Editing a nanobody against a bacterial antibiotic biosynthesis monooxygenase

Target, antibiotic biosynthesis monooxygenase: MHTAFIRIKVRTDSAESVAAAMRALVAPTLAEQGCHVYSFYRDLDDPSLFLCFEQWASRADLDTHGSTAHVQAFLRAFGPVIERWESNHATTLTNEYDSCNEP

Starting nanobody, numbered sequentially like the target: EVQLVESGGGLVQPGGSLRLSCAASGFTFRDYFMYWVRQAPGKGLEWVSEIFPDGGFAKYADSVEGRFTISRDNAKNTLYLQMNSLRPEDTAVYYCAKSKYSEPGNVDYLDSRGQGTLVTVSS

Predicted structure:
């Protein structure tokens, strides 16, 4: 399981177009091999700040996601209006009792 | 330990071409935005180009757009800069750098950079 947290700040006058495009990424991404979680969030105080939470079965599945036509199209269309992007890759903090409870 | 080792610099005539390389180790290369920045003699550090972690998108300073191409090979942990149509004002020490952040034009948030490779464009 590979986890990623993304923060994206966009130009204020582009925030609504970006939000619509982010919503459109969800269904094709959830259909990809190994995608378990893919969701976008909008900051409650700054409407041009977006958050994404992702979980993938493997790092290789996440790497393949980056090469998909829908991700590349998004970056081509909206890359110019992205003011800041932060990507944090993580692994789940596992509880010892969680592994003991699995069959 | 993080290491970034630039190479490929040299002396070239105006209109010429060079290809810079940066070998990276000590961190998960494919997780980071990668950068080329440069410092001309007596000047401050100038943002030149950046590339997204997956290689899918790149941005350039206005002064180099159309002439320079940034690329990366995540399998080899290597960053490249193809420099074409070189001009005397491109003379600088070129550094590769990394960050978890993308903010084009801003050099203040770079995590680390190499020792640099000198590019001299002169007749």
């Amino acid at each position: 399981m590979h986890t990623a947290f993304i923060r994206i700040k966009v130009r204020t006058d582009s925030a609504e177009s970006v939000a619509a495009a982010m919503r459109a990424l969800v269904a094709p991404t959830l259909a990809e091999q190994g995608c378990h979680v893919y969701s976008f969030y909008r900051d409650l105080d700054d409407p041009s700040l977006f958050l994404c939470f992702e979980q993938w079965a493997s790092r290789a599945d996440l790497d393949t996601h980056g090469s998909t036509a829908h991700v590349q199209a998004f970056l081509r269309a909206f890359g110019p209006v992205i003011e800041r992007w932060e990507s944090n890759h993580a692994t789940t903090l596992t509880n010892e009792y969680d592994s003991c409870n699995e069959p | 330990e993080v290491q970034l080792v630039e190479s490929g610099g040299g002396l070239v005539q105006p209109g010429g071409s060079l290809r810079l390389s940066c070998a990276a180790s000590g961190f998960t290369f494919r997780d980071y935005f990668m950068y080329w920045v440069r410092q001309a003699p007596g000047k401050g550090l100038e943002w030149v180009s950046e590339i997204f972690p997956d290689g899918g998108f790149a941005k350039y300073a206005d002064s180099v757009e159309g002439r320079f191409t940034i690329s990366r090979d995540n399998a080899k942990n290597t960053l490249y800069l193809q420099m074409n149509s070189l001009r005397p004002e491109d003379t600088a020490v070129y550094y590769c750098a990394k960050s978890k952040y993308s903010e084009p034009g801003n050099v203040d948030y770079l995590d680390s950079r190499g020792q640099g490779t000198l590019v001299t464009v002169s007749s």

All structures and binding changes here are computed predictions rather than measurements.

1. What happens to binding with D31→S, which replaces a CDR1 aspartate that forms a salt bridge with target R59 and rests against target H89? Binding is predicted to deteriorate, so the starting nanobody remains the working design. The variant has no reliable placement on the target, probably because serine cannot supply the charge that pairs with R59.

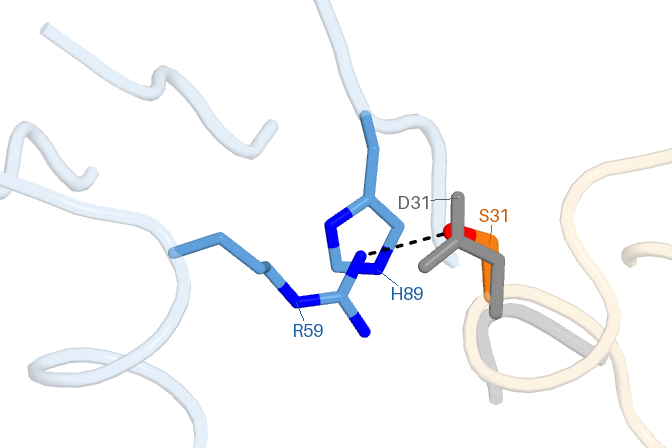
D31→S beside target R59 and H89, with the old side chain gray, the new one orange and target residues blue. Here and below, any dashes link polar atoms that lie close in one sampled model; a bond that most other predictions lack is treated as absent in the text.

2. Is E103→Y deleterious, given that this CDR3 glutamate lies against target R84? Yes, it is predicted to be. No dependable binding arrangement emerges, and the bulky ring may be hard to accommodate in this loop.

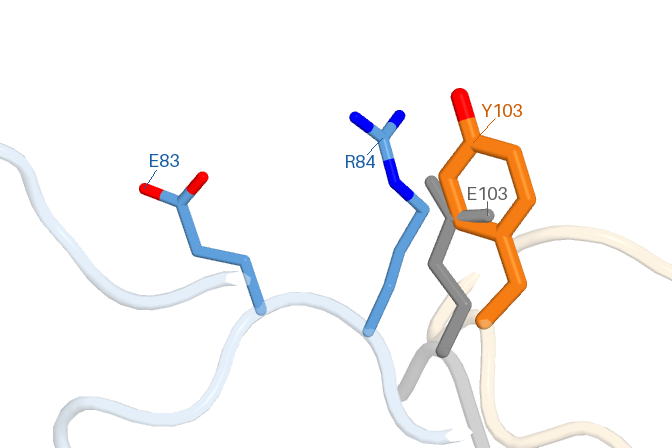
E103→Y near target E83 and R84.

3. In CDR1, R30 forms a salt bridge with target D63 but also touches the like-charged target R59. Does R30→W bring about stronger binding? No, predicted binding weakens. The complex becomes uncertain, suggesting that any relief from repulsion fails to pay for adding a large, rigid ring and losing the bridge.

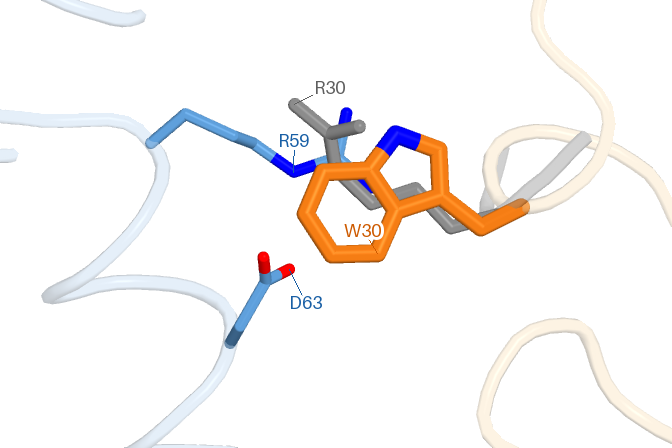
R30→W near target R59 and D63.

4. What happens when F33→D replaces the CDR1 ring that sits against target W85? Binding is expected to deteriorate. The nanobody cannot be placed with confidence, plausibly because a short, charged side chain is a poor partner for tryptophan's broad nonpolar face.

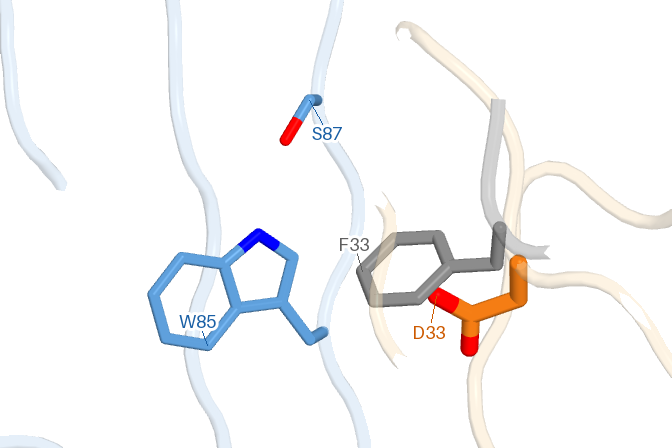
F33→D near target W85 and S87.

5. Is it harmful to remove the binder side chain touching target R84 altogether, with E103→G? Yes, the prediction is for poorer binding. No clear bound position is found, perhaps because glycine gives up that contact and makes CDR3 more flexible.

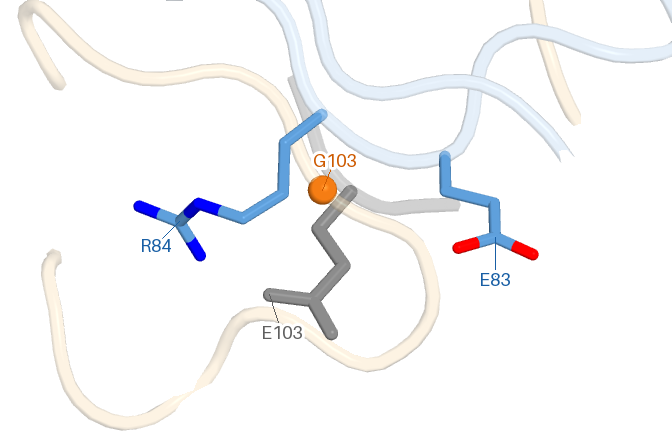
E103→G near target E83 and R84.

6. Does F33→P, another edit to the binder ring against target W85, strengthen binding? No, modelled binding weakens, and the binding geometry is left in doubt. Proline is nonpolar, but it restricts the backbone and, like aspartate, lacks the aromatic surface that W85 seems to favor.

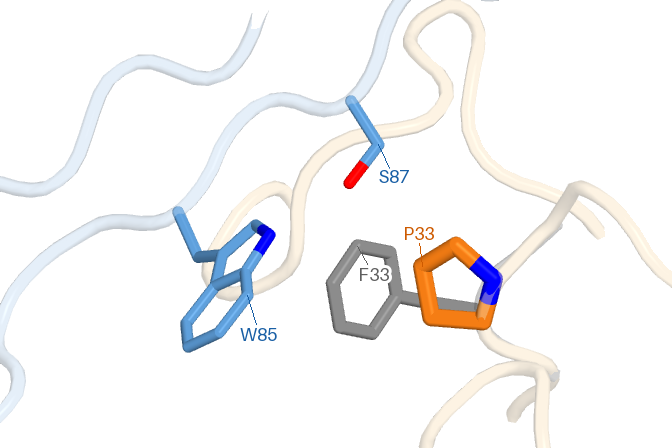
F33→P, overlaid on the earlier design's pose, with target W85 and S87.

7. What happens when R30→E reverses the binder's charge beside target R59 and D63? Predicted binding stays about level, and the edit is not kept. E30 makes a backbone hydrogen bond to R59, and the bridge to D63 is gone. With both charges nearby on the target, the reversal may simply trade one repulsion for another.

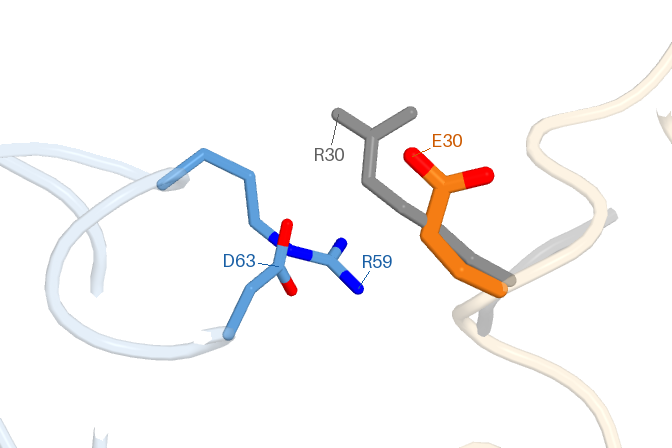
R30→E near target R59 and D63.

8. Is E103→Q deleterious, when it preserves the shape of the binder residue against target R84 but removes its charge? Yes, computed binding suffers. The variant lacks a trustworthy placement, which hints that this working design relies on glutamate's attraction to R84.

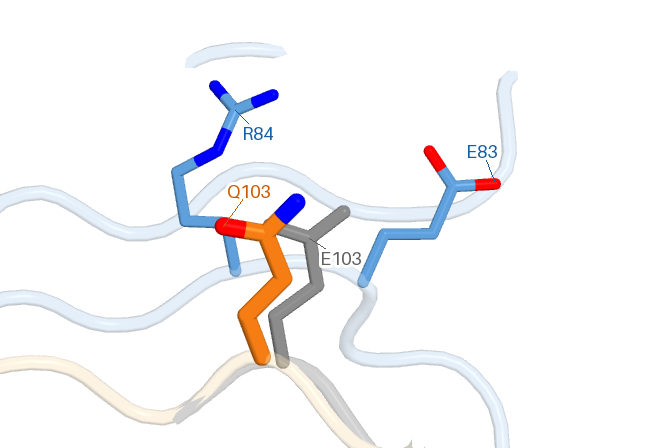
E103→Q near target E83 and R84.

9. In CDR3, Y101 leans on target E86 and hydrogen-bonds to it. Does Y101→F bring stronger binding? No, predicted binding roughly matches the working design, which keeps Y101. F101 loses the hydrogen bond but touches target R84 as well as E86. Binder D54 gains a hydrogen bond to target Q72, and binder F57 shifts from target L75 to P80. These gains and losses may cancel.

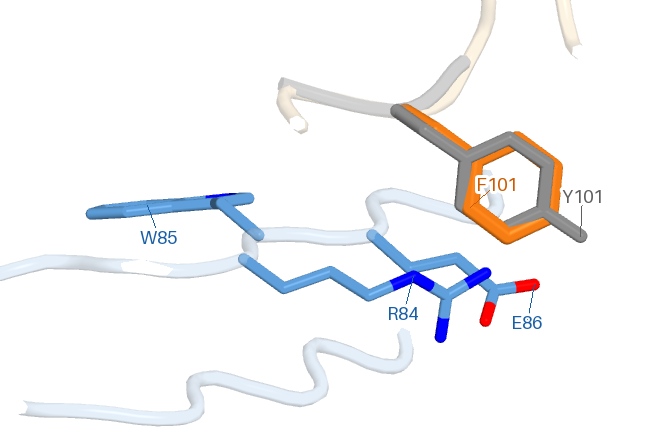
Y101→F near target R84, W85 and E86.

10. What happens with F52→H, at a CDR2 ring that contacts target W85? Predicted binding improves greatly, and this becomes the working design. H52 meets target L75 as well as W85. Binder R30 now rests against target D63, binder F57 reaches target I82, and binder D54 adds a backbone hydrogen bond to target Q72. The smaller, more polar ring may let the surrounding loops settle closer.

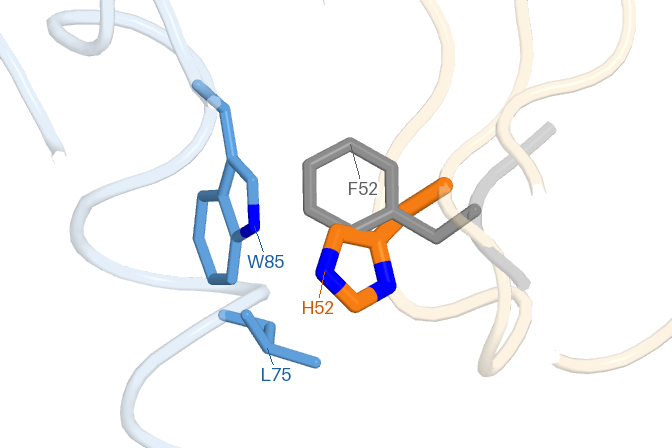
F52→H near target L75 and W85.

11. Is G56→F deleterious, at a CDR2 glycine that only grazes target Q72, L75 and R76? Yes, modelled binding declines. F56 reaches target G66 and L75, but other contacts disappear: binder H52 with L75, binder D54 with G66, and the close fit of binder R30 against target D63. The new ring appears to displace its neighbors.

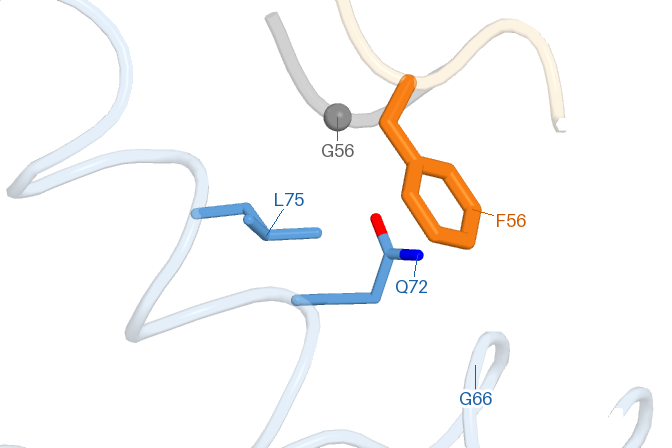
G56→F near target G66, Q72 and L75.

12. Does R30→K strengthen binding, where the binder's arginine bridges to target D63 while sitting close to target R59? No, binding is predicted to be about the same, so R30 stays. Lysine keeps the contact and salt bridge with D63 and avoids the close approach to R59. The contacts do not explain why that brings no gain.

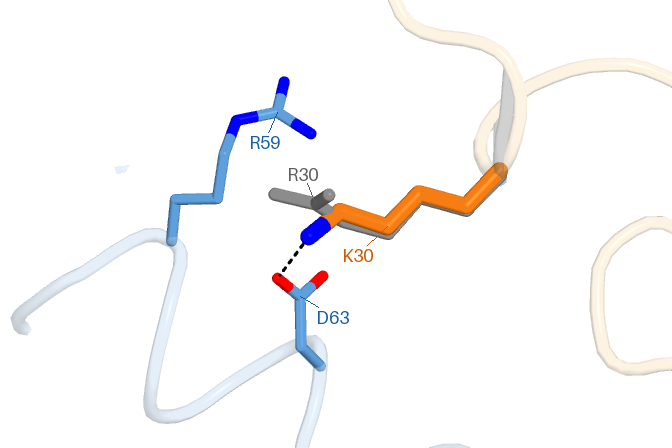
R30→K near target R59 and D63.

13. What happens when H52→M replaces the binder ring lying against target L75 and W85? Predicted binding deteriorates sharply, and no convincing complex forms in the model. Methionine is nonpolar but flexible, so hydrophobicity alone seems a poor substitute for histidine's compact, flat shape.

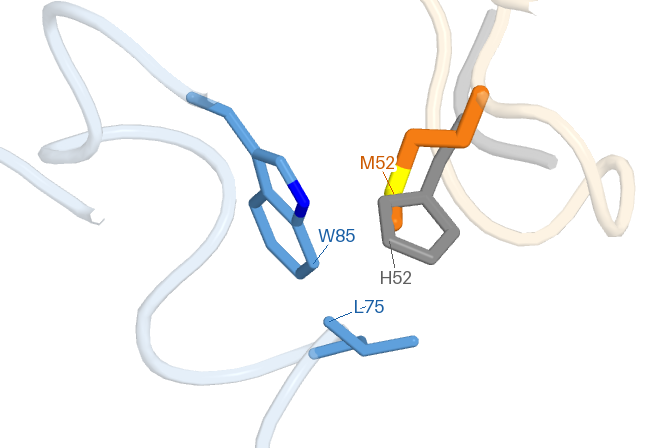
H52→M near target L75 and W85.

14. Is R30→S deleterious, given that the binder's arginine pairs with target D63 and lies near the positive target R59? No, it is predicted to be advantageous, and it joins H52 in the working design. S30 gives up the salt bridge and hydrogen-bonds to R59. A small, neutral, polar side chain probably suits this patch of mixed charge because it repels neither residue.

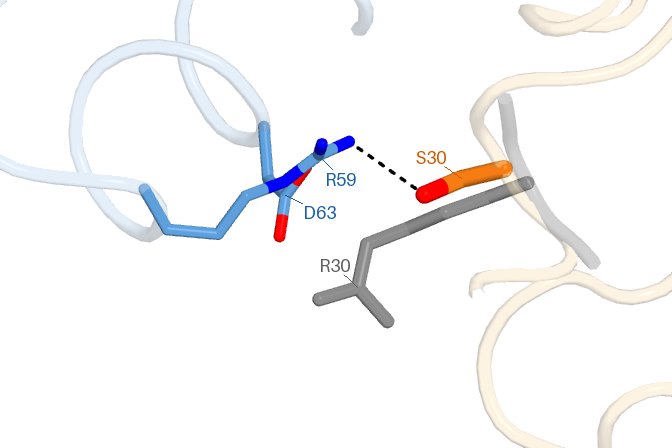
R30→S near target R59 and D63.

15. Does H52→D bring stronger binding, at the binder position touching target L75 and W85? No, computed binding is far weaker. The nanobody's placement becomes unreliable, likely because the ring is lost and a negative charge would be buried against nonpolar side chains.

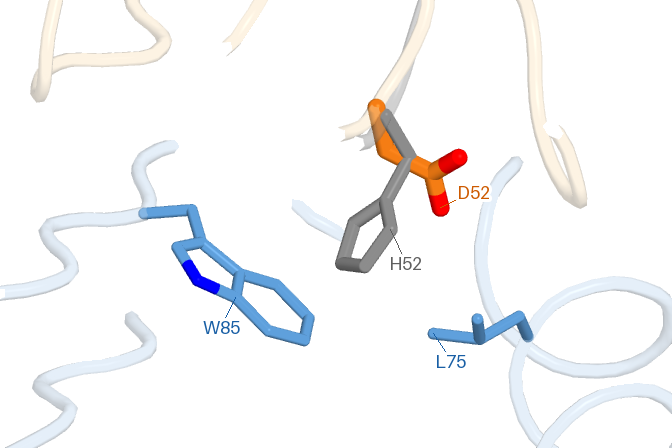
H52→D, overlaid on the earlier design's pose, with target L75 and W85.

16. In CDR2, D54 touches target G66 and makes a backbone hydrogen bond to target Q72. What happens with D54→F? Binding is predicted to improve, and F54 joins S30 and H52 in the working design. The backbone bond survives, while the ring spreads across target H65, G66, V71 and L75. It probably covers a largely nonpolar helical surface that aspartate leaves unused.

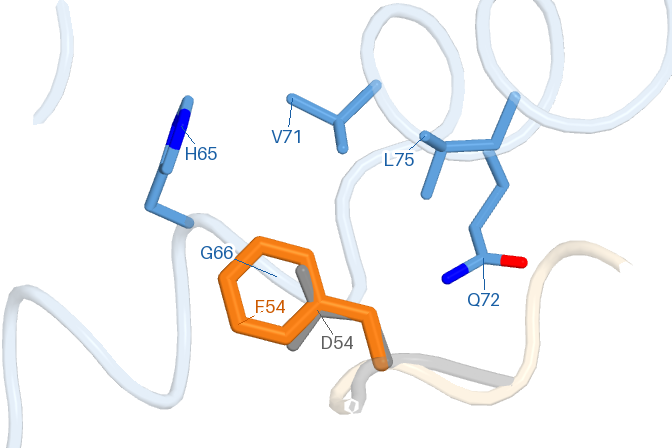
D54→F near target H65, G66, V71, Q72 and L75.

17. Is F54→N deleterious, when it replaces the binder ring covering target H65, G66, V71 and L75? Yes, predicted binding falls. N54 keeps the G66 contact and the backbone bond to target Q72, and adds hydrogen bonds to Q72 and the G66 backbone. Binder S102 gains contact with target W85, but the working design's hydrogen bonds from binder S30 and K100 to target D63 and N88, respectively, are lost. The new polar bonds apparently cannot repay these losses and the missing nonpolar coverage.

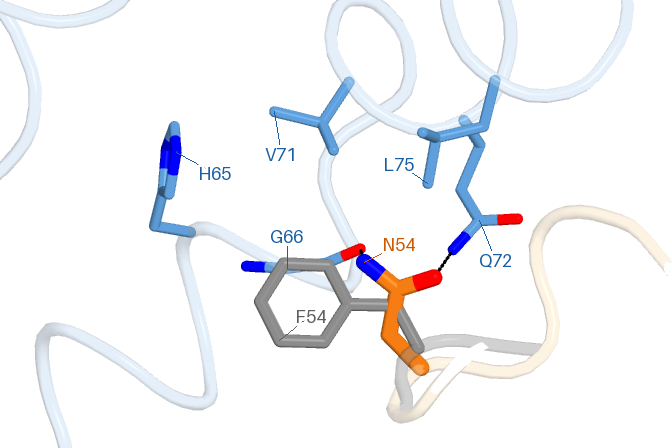
F54→N near target H65, G66, V71, Q72 and L75.

18. Does F57→E strengthen binding, at a CDR2 ring nestled against target L75, G79 and I82? No, binding is expected to weaken. E57 still touches L75 and G79 but loses I82, and binder Y101 loses its hydrogen bond to target E86. A carboxylate is probably ill suited to this nonpolar patch.

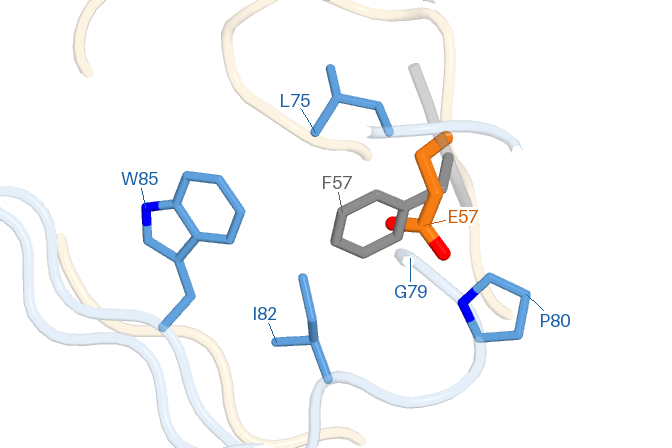
F57→E near target L75, G79, P80, I82 and W85.

19. What happens when E103→Q is made in the present working design, where the glutamate still lies against target R84? Predicted binding stays about level, and E103 is retained. Q103 keeps the R84 contact. The same edit lowers predicted binding in design 8, so the charge may matter less once the rest of the interface fits better.

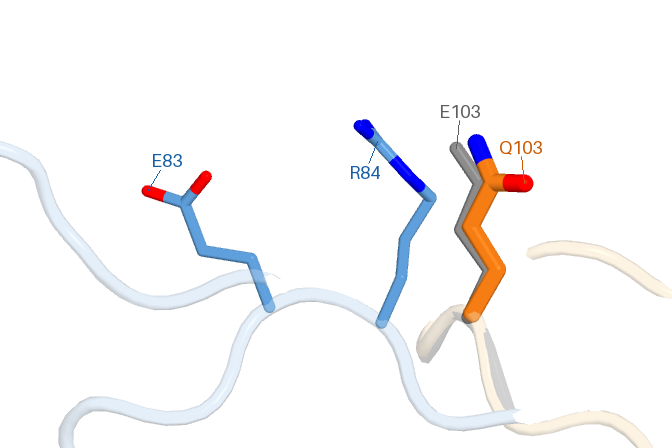
E103→Q beside target E83 and R84.

The best overall is design 16, which carries R30→S, F52→H and D54→F. Its interface is modelled with confidence, and its predicted binding is far better than that of the starting nanobody.

Final sequence: EVQLVESGGGLVQPGGSLRLSCAASGFTFSDYFMYWVRQAPGKGLEWVSEIHPFGGFAKYADSVEGRFTISRDNAKNTLYLQMNSLRPEDTAVYYCAKSKYSEPGNVDYLDSRGQGTLVTVSS

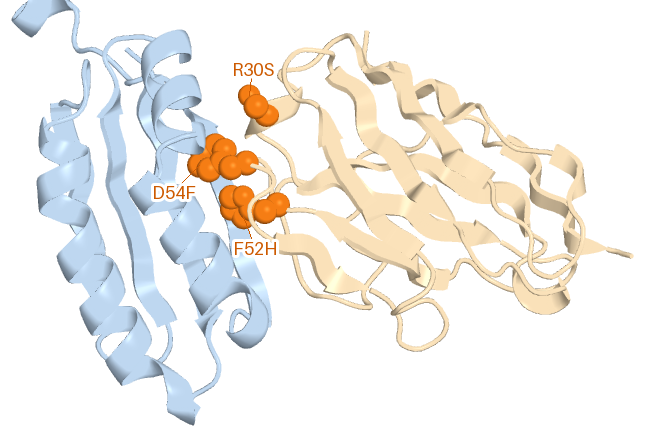
The whole final complex, with the target pale blue, the binder pale orange and the side chains that differ from the start as orange spheres.

Against this target, the predictions favor a cluster of binder rings over target W85 and the neighboring helical surface around L75. Binder F33 lies on W85, H52 spans W85 and L75, F54 covers the patch formed by H65, G66, V71 and L75, and F57 meets L75, G79 and I82. Histidine is much the best of the residues tried at binder position 52, and phenylalanine outdoes the polar alternatives at 54. Beside target R59 and D63, the predictions favor a small, neutral hydrogen-bonding residue at binder position 30 and aspartate at 31.

In the modelled complex, binder K100 and S102 pair backbone to backbone with target S87 and W85, and binder K59 hydrogen-bonds to the backbone of target G79 and I82, though no edit tests these three positions. Binder position 101 accepts tyrosine or phenylalanine in the starting nanobody. Glutamate is the safest choice at 103, with glutamine tolerated only in the improved interface. The predictions argue against acidic residues at binder positions 33, 52 and 57, proline at 33, methionine at 52, glycine at 103, and bulky rings at 30, 56 and 103.